The target is an HTH gntR-type domain-containing protein from Dactylosporangium.

Target sequence: MPADNNGDDRPEWERVAAGLRARIKAGQPGDRLPSIAELGAEYGVGATTVKMAISHLRATGEVRTRRGMGTFIPSGPADAAGD

Starting minibinder, 94 residues: SPRERLARELRELLEELLRRLGFSPEEQEFFRSILRDILERFRESGSIERLRRRIRTLFEIFIEFVDDPREKEIIEEYERIMMDRIDEFERELQ

The predicted pose of the binder on its target:
Amino acid sequence: MPADNNGDDRPEWERVAAGLRARIKAGQPGDRLPSIAELGAEYGVGATTVKMAISHLRATGEVRTRRGMGTFIPSGPADAAGD
Amino acid sequence: SPRERLARELRELLEELLRRLGFSPEEQEFFRSILRDILERFRESGSIERLRRRIRTLFEIFIEFVDDPREKEIIEEYERIMMDRIDEFERELQ
């Protein structure tokens, strides 16, 4: 079963999440990420894949989402504690 | 170790939850990957407050991925169960 080895067979959402992490590292606390639709167009993936990537970053505290406002790079100790 | 015991218990609870929900294998692995990363950070930091916050976020994500009210109720039940186990762990440290 050679397909079970390591390599570049990451799920699309994980690849998007990795790209977003690099973008977050280059950005500033408080910066807004592009919308799900914009990221889908940018990465050539569907909205569900972007949603998974963003959700994973939310769960680890690397972004926060504000209802109606979008997804942001965390700032302050409370945001850092969530990551 | 106590942290690894808690981590094992939370992983077992996640597997129980996933068996009661109708997620695809890809979706199941997605949720497993979230908990794995949360537990890895907990092993490194030991922060119970961050663990609770991240577990709460995991369950918010579960709710966002489900439309069926019966599945939402099951998700909420397991959130309470996981939080109770974290509370028990914290009390044992005192």

Every structure and outcome here is a computed prediction, and none has been measured at the bench.

## Round 1: E60D/F65Y

Both replacements lie on binder helix 3, where E60 forms a salt bridge with target R58 and F65 rests against target K51 and M52. The pair is predicted to be deleterious, so the starting design remains the current lead. D60 hardly reaches target R58 and Y65 only grazes target M52, although binder S33 gains a backbone hydrogen bond with target H56 and binder D37 a salt bridge with target R21. The shorter acid, the added hydroxyl or both may loosen helix 3.

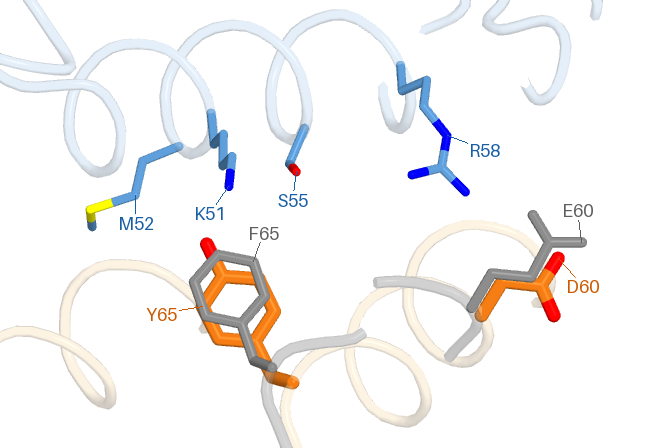
E60D/F65Y near target K51, M52, S55 and R58, with old side chains in gray, new ones in orange and target residues in blue. These views use one predicted model apiece and draw its polar contacts as dashes; the text counts only contacts that most of the models share.

## Round 2: R41K/R53V/I61T/E64Q

On helix 2, binder R41 touches target T60 and pairs with target E62. On helix 3, R53 and I61 meet target A81 and S55 respectively, while E64 makes a salt bridge to target R58 and a backbone hydrogen bond with target K51. The set is predicted to be strongly deleterious, and the binder can no longer be placed reliably. Neutralizing E64 is one plausible cause among several.

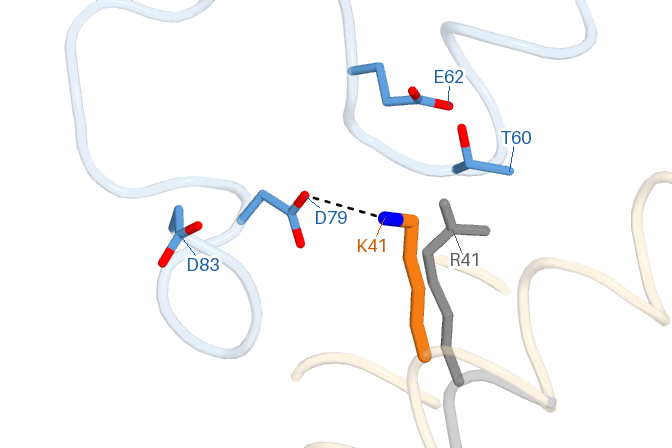
R41K beside target T60, E62, D79 and D83.

## Round 3: E27L/S33I/R53Y/I61Q

Binder E27, on helix 2, brushes target M52, and S33 lies against target W13 while hydrogen bonding to target H56. Binder R53 and I61 contact target A81 and S55. Replacing all four is predicted to be highly deleterious. With no dependable complex to inspect, the cause is uncertain, though a long polar glutamine may be a poor substitute for the branched hydrocarbon at 61.

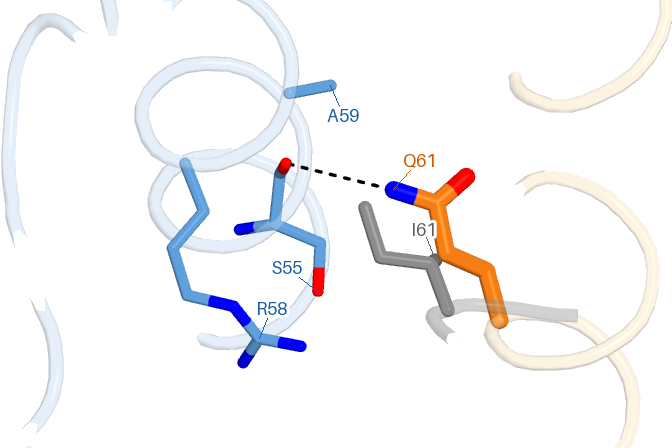
I61Q with target S55, R58 and A59.

## Round 4: E29D/R36E/D37S/I61V

On helix 2, E29 and R36 have no lasting contact with the target, whereas D37 leans on target H56 and hydrogen bonds to it. Binder I61 sits against target S55. This combination is predicted to be beneficial and becomes the current lead.

V61 keeps the contact with target S55, S37 just skims target H56 and T60, and D29 and E36 stay out of the interface. These contacts do not explain the gain. Smaller side chains at 37 and 61 might let the helices settle more comfortably, but no single replacement can be credited.

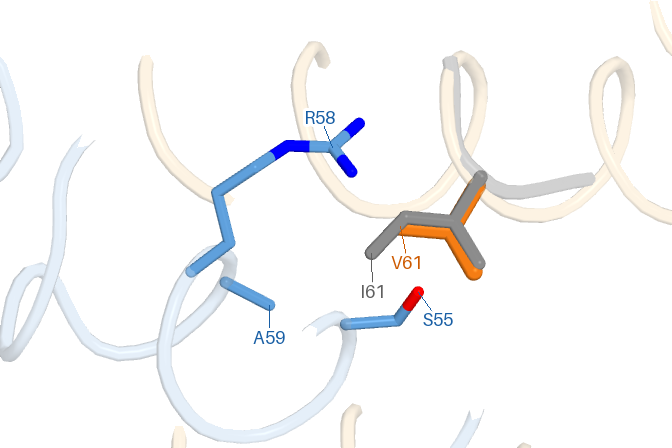
I61V facing target S55, R58 and A59.

## Round 5: R41Q/R54K/E64F/F65W

In the current lead, R41 touches target T60. Binder R54 reaches from helix 3 to the target's C-terminal tail, hydrogen bonding to the G82 backbone and pairing with D83. Binder E64 and F65 together engage target K51, M52 and R58. The predicted effect is severely deleterious, with no trustworthy binding mode. Trading a salt bridge for a ring while enlarging the neighboring ring may be more than this surface can accommodate.

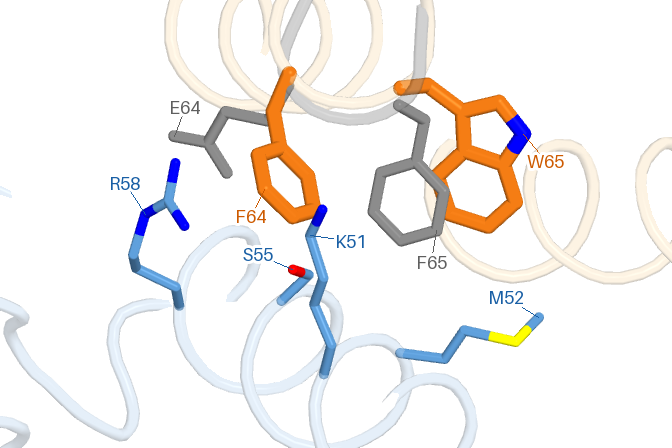
E64F/F65W laid onto the earlier design's pose, with target K51, M52, S55 and R58.

## Round 6: R3M/R54N

Binder R3, on helix 1, makes no consistent target contact, while R54 holds target G82 and D83. The pair is predicted to be neutral and is not carried forward. M3 stays uninvolved, N54 settles against target A59 and T60, and binder R41 gains contact with target E62. Packing on the target helix apparently makes up for letting go of the tail.

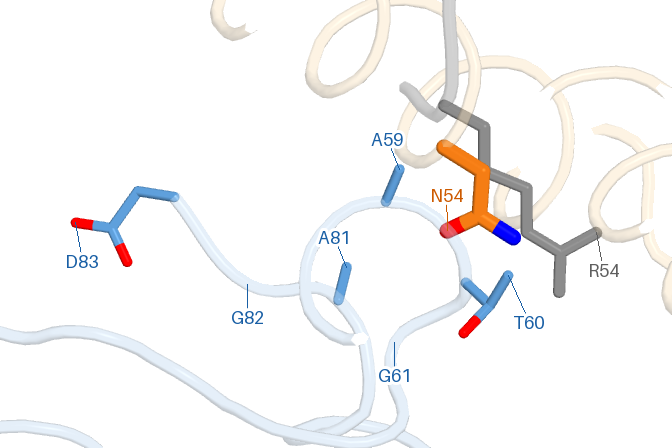
R54N among target A59, T60, G61 and the tail residues A81 to D83.

## Round 7: F30E/E60D

The ring of binder F30, on helix 2, nestles among target W13, M52 and H56, while binder E60 now only brushes target R58. These replacements are predicted to be strongly deleterious, and the binder's position becomes uncertain. F30E is the likelier culprit, since a carboxylate is costly to strip of water beside aromatic and methionine side chains, but E60D may contribute.

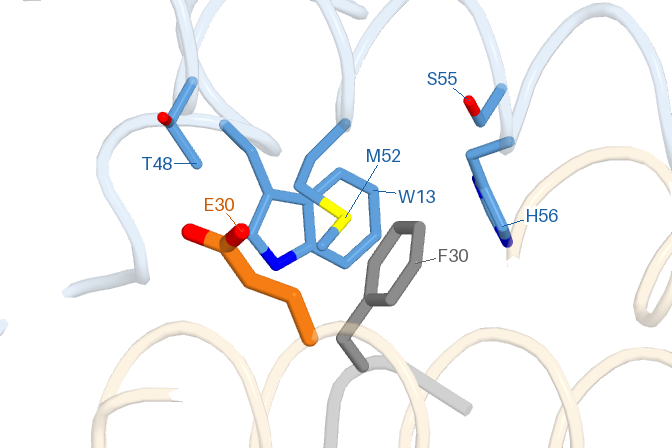
F30E with target W13, T48, M52, S55 and H56.

## Round 8: R50D/R54D

Both helix 3 arginines contact target D83, and R54 also bonds to the backbone of target G82. Reversing their charges is predicted to be very deleterious. D50 has no persistent partner and D54 scarcely meets target A59, though binder I34 picks up contact with that alanine. Since uncharged asparagine is tolerated at 54, repulsion from the acidic tail or the loss of R50 seems a better explanation than the missing salt bridge.

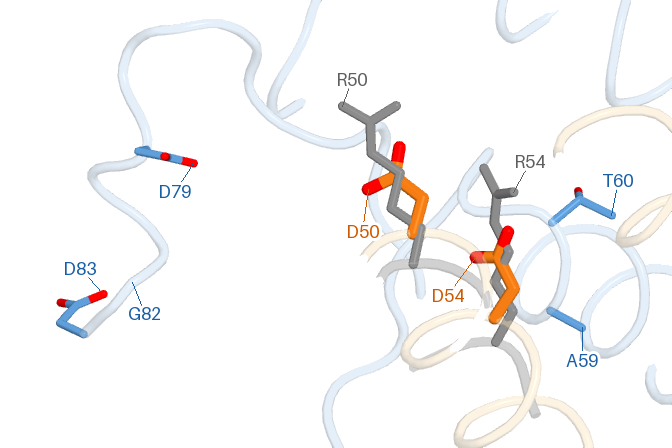
R50D/R54D near target A59, T60, D79, G82 and D83.

## Round 9: E60M/E64L

Binder E60 lightly touches target R58, while E64 forms a salt bridge with it and a backbone hydrogen bond with target K51. Making both hydrophobic is predicted to be sharply deleterious. No convincing complex emerges, probably because methionine and leucine offer nothing to balance the arginine's charge.

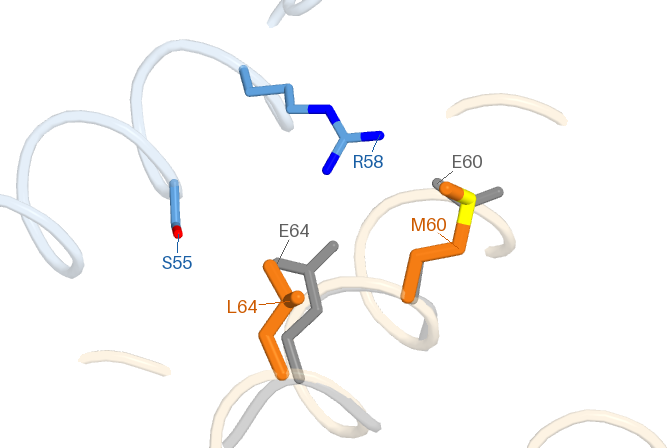
E60M/E64L beside target S55 and R58.

## Round 10: R50K/F65Y

Binder R50 lies against target D83, and F65 against target K51 and M52. Together the replacements are predicted to be strongly deleterious. Neither K50 nor Y65 keeps a stable contact, and binder E64 loses its backbone hydrogen bond with target K51. As in round 1, tyrosine fails to reproduce the phenylalanine's packing, which suggests that its hydroxyl fits poorly, although neither round tests it alone.

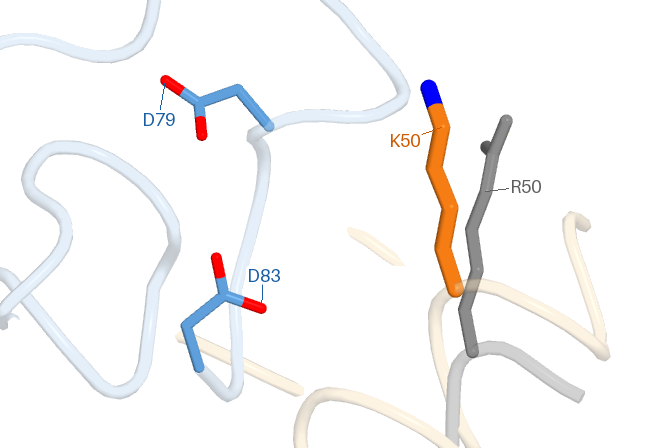
R50K with target D79 and D83.

## Round 11: S33A/T57V

Binder S33 touches target W13 and hydrogen bonds to target H56, while T57, on helix 3, rests on target A59. Removing both hydroxyls is predicted to be beneficial, and this design takes over as the current lead.

A33 stays against target W13, and V57 covers target R58 as well as A59. Binder S37 now supplies a hydrogen bond to target H56, while binder F30 slips off that histidine. Nonpolar groups plausibly suit an indole ring, an alanine and an arginine's aliphatic stem better than hydroxyls do, but the two contributions cannot be separated.

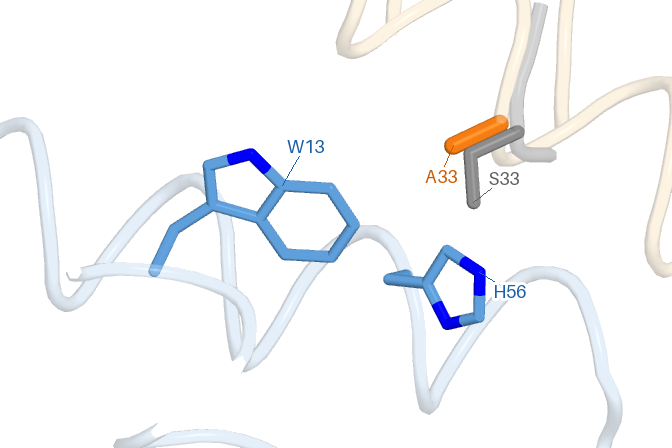
S33A next to target W13 and H56.

## Round 12: F30N/V57D

Binder F30 now lies on target W13 and M52, and V57 on target R58 and A59. The prediction is heavily deleterious, leaving no well-defined docking. Each helix gives up a hydrophobic contact for a group that prefers water, and any attraction between D57 and target R58 seems insufficient to compensate.

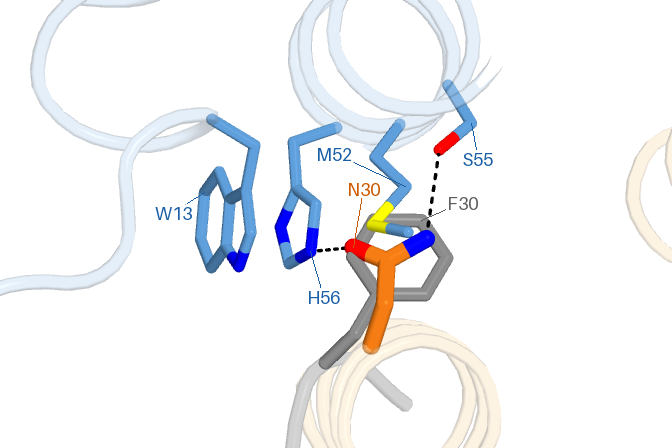
F30N among target W13, M52, S55 and H56.

## Round 13: S37N/E64R

Binder S37 hydrogen bonds to target H56, and E64 engages target R58 and K51. This pair is predicted to be strongly deleterious, and the binder finds no reliable seat. An arginine at 64 would face target R58 with like charge, the most obvious explanation, though the larger side chain at 37 may also matter.

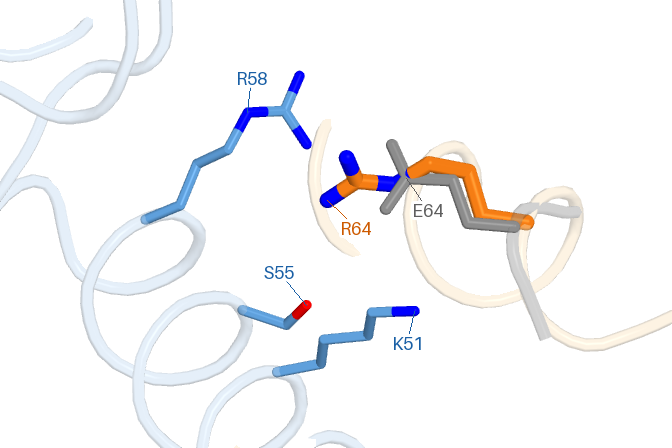
E64R with target K51, S55 and R58.

## Round 14: I34G/E64L

On helix 2, I34 presses against target H56, while binder E64 has its links to target R58 and K51. A severely deleterious effect is predicted, with the arrangement of the complex left in doubt. Either replacement could be responsible: glycine removes packing and tends to destabilize helices, and leucine cannot form a salt bridge.

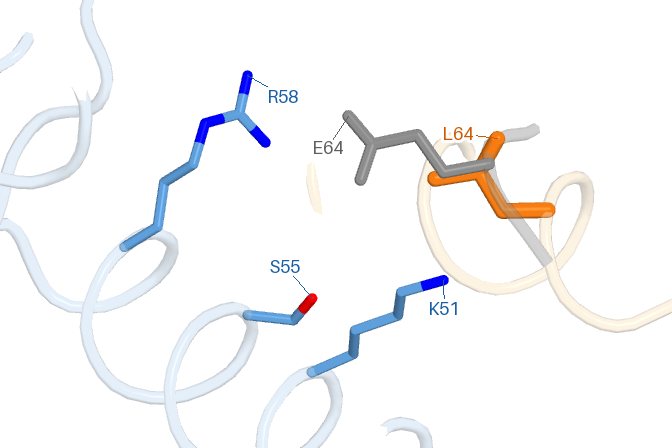
E64L near target K51, S55 and R58.

## Round 15: E26D/R54Q

Binder E26, early in helix 2, grazes target W13, and R54 holds target G82 and D83. These replacements are predicted to be neutral, so the current lead stands. D26 has no regular contact, and Q54 only skims target A59 and T60. As in round 6, the link from position 54 to the tail looks dispensable, perhaps because chain ends are often mobile and well solvated.

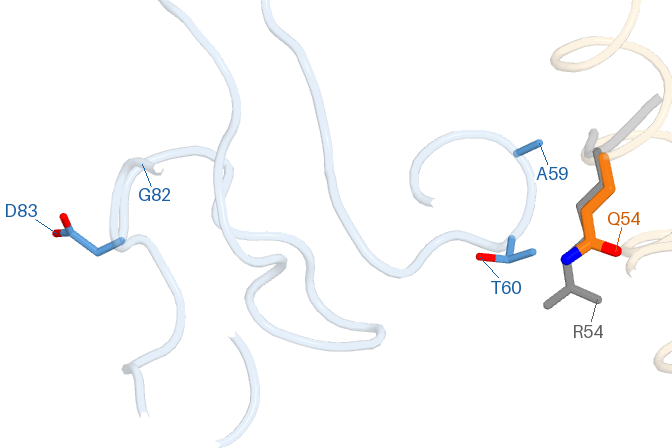
R54Q with target A59, T60, G82 and D83.

## Round 16: I34Q/F65L

Binder I34 contacts target H56, and F65 contacts target K51 and M52. Changing both is predicted to be highly deleterious, and no credible placement remains. Glutamine may be too long and flexible for the space beside the histidine, and leucine, though hydrophobic, may not replace the broad flat face of a phenyl ring.

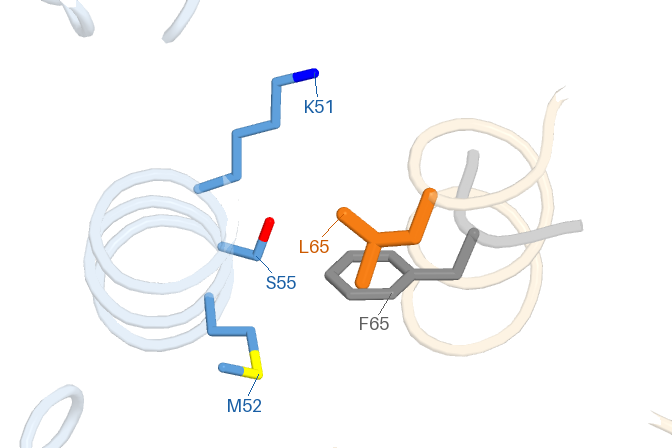
F65L beside target K51, M52 and S55.

## Round 17: E27A/A33F/R50Y/E64P

Binder E27 brushes target M52, A33 sits on target W13, R50 touches target D83 and bonds to its backbone, and E64 engages target K51 and R58. The four together are predicted to be strongly deleterious.

F33 reaches target P11 and W13, and binder Y50 and R54 bond to the backbone of target T60 and R58 respectively. However, A27 and P64 have no lasting contact, and binder F65 loses target K51 and M52. Proline removes the charge and probably distorts helix 3, a cost the new contacts may be unable to repay.

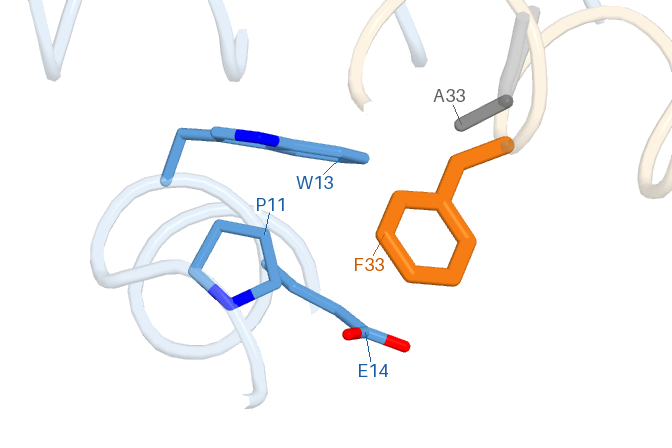
A33F with target P11, W13 and E14.

## Round 18: I34T/R54N

Binder I34 rests on target H56, while R54 extends to target G82 and D83. The pair is predicted to be beneficial, and both replacements pass into the current lead.

T34 keeps the packing against target H56 and adds a hydrogen bond to it, and N54 lies on target A59 and T60. Binder F30 gains target S55 and H56, and binder I38 gains target A59. In exchange, binder S37, R53 and E64 lose their hydrogen bonds with target H56, A81 and K51 respectively. Threonine, branched like isoleucine but smaller and polar, may let helix 2 sit closer. The neutral result with R54N in round 6 points toward I34T, but the background differs and the two may cooperate.

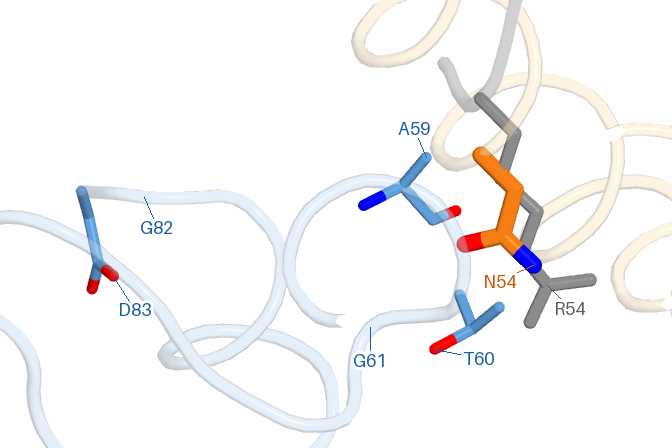
R54N near target A59, T60, G61, G82 and D83.

## Round 19: S37Y/R53F/N54I/V57H

Binder S37 lightly touches target R21, H56 and T60, and R53 grazes target A81. Binder N54 lies on target A59 and T60, and V57 on target R58 and A59. The set is predicted to be very deleterious and is not kept.

Y37 presses on all of the serine's neighbors and hydrogen bonds to target R21, while F53 skims target R64 and A80. I54 retains only target T60, H57 shifts to target A59 and G61, and binder R41 loses target T60 and E62. The added bulk may displace contacts that matter more than those it creates.

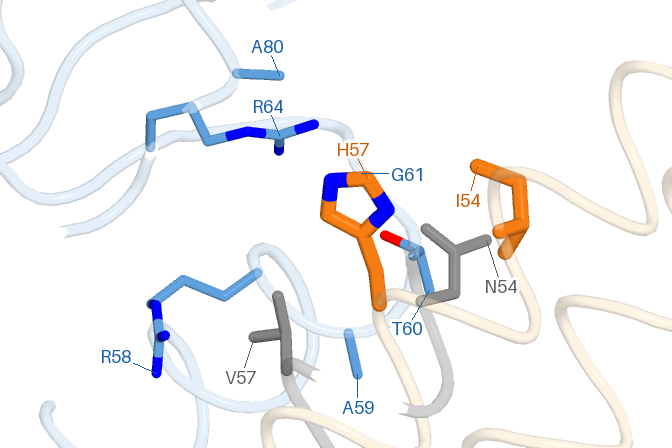
N54I/V57H with target R58, A59, T60, G61, R64 and A80.

## The best design and what the target favors

The best design comes from round 18. It carries E29D/S33A/I34T/R36E/D37S/R54N/T57V/I61V, which together are predicted to be strongly beneficial relative to the start, and its interface is modelled with confidence.

Final sequence: SPRERLARELRELLEELLRRLGFSPEEQDFFRATLESILERFRESGSIERLRRNIRVLFEVFIEFVDDPREKEIIEEYERIMMDRIDEFERELQ

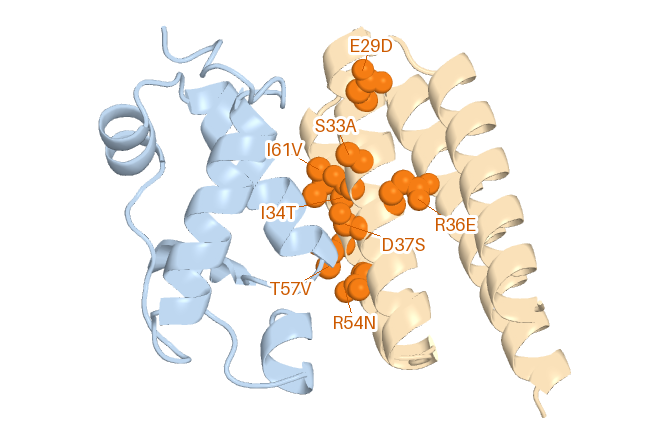
The whole final complex, with the target in pale blue, the binder in pale orange and side chains that differ from the start as orange spheres.

The predictions favor a binder that lays helices 2 and 3 against target W13 and the target stretch from M52 to E62. Phenylalanine is preferred at binder position 30, among target W13, M52, S55 and H56, and at 65, against target M52. Glutamates at 60 and 64 answer the charge of target R58, and an arginine at 41 spans target T60 and E62 despite lying near target R21.

Between these, the modelled interface prefers compact binder residues: alanine at 33 on target W13, threonine at 34 bonding to target H56, and valines at 57 and 61 over target S55, R58 and A59, with binder I38 also covering that alanine. Position 54 accepts arginine, glutamine or asparagine and need not reach the target's tail.

The predictions disfavor designs with polar residues at 30, substitutes for F65 or E64, aspartates at both 50 and 54, glycine or glutamine at 34, or charge or bulk at 57. Each of these appears only alongside other replacements, so the recurring patterns, especially at 64 and 65, deserve the most weight.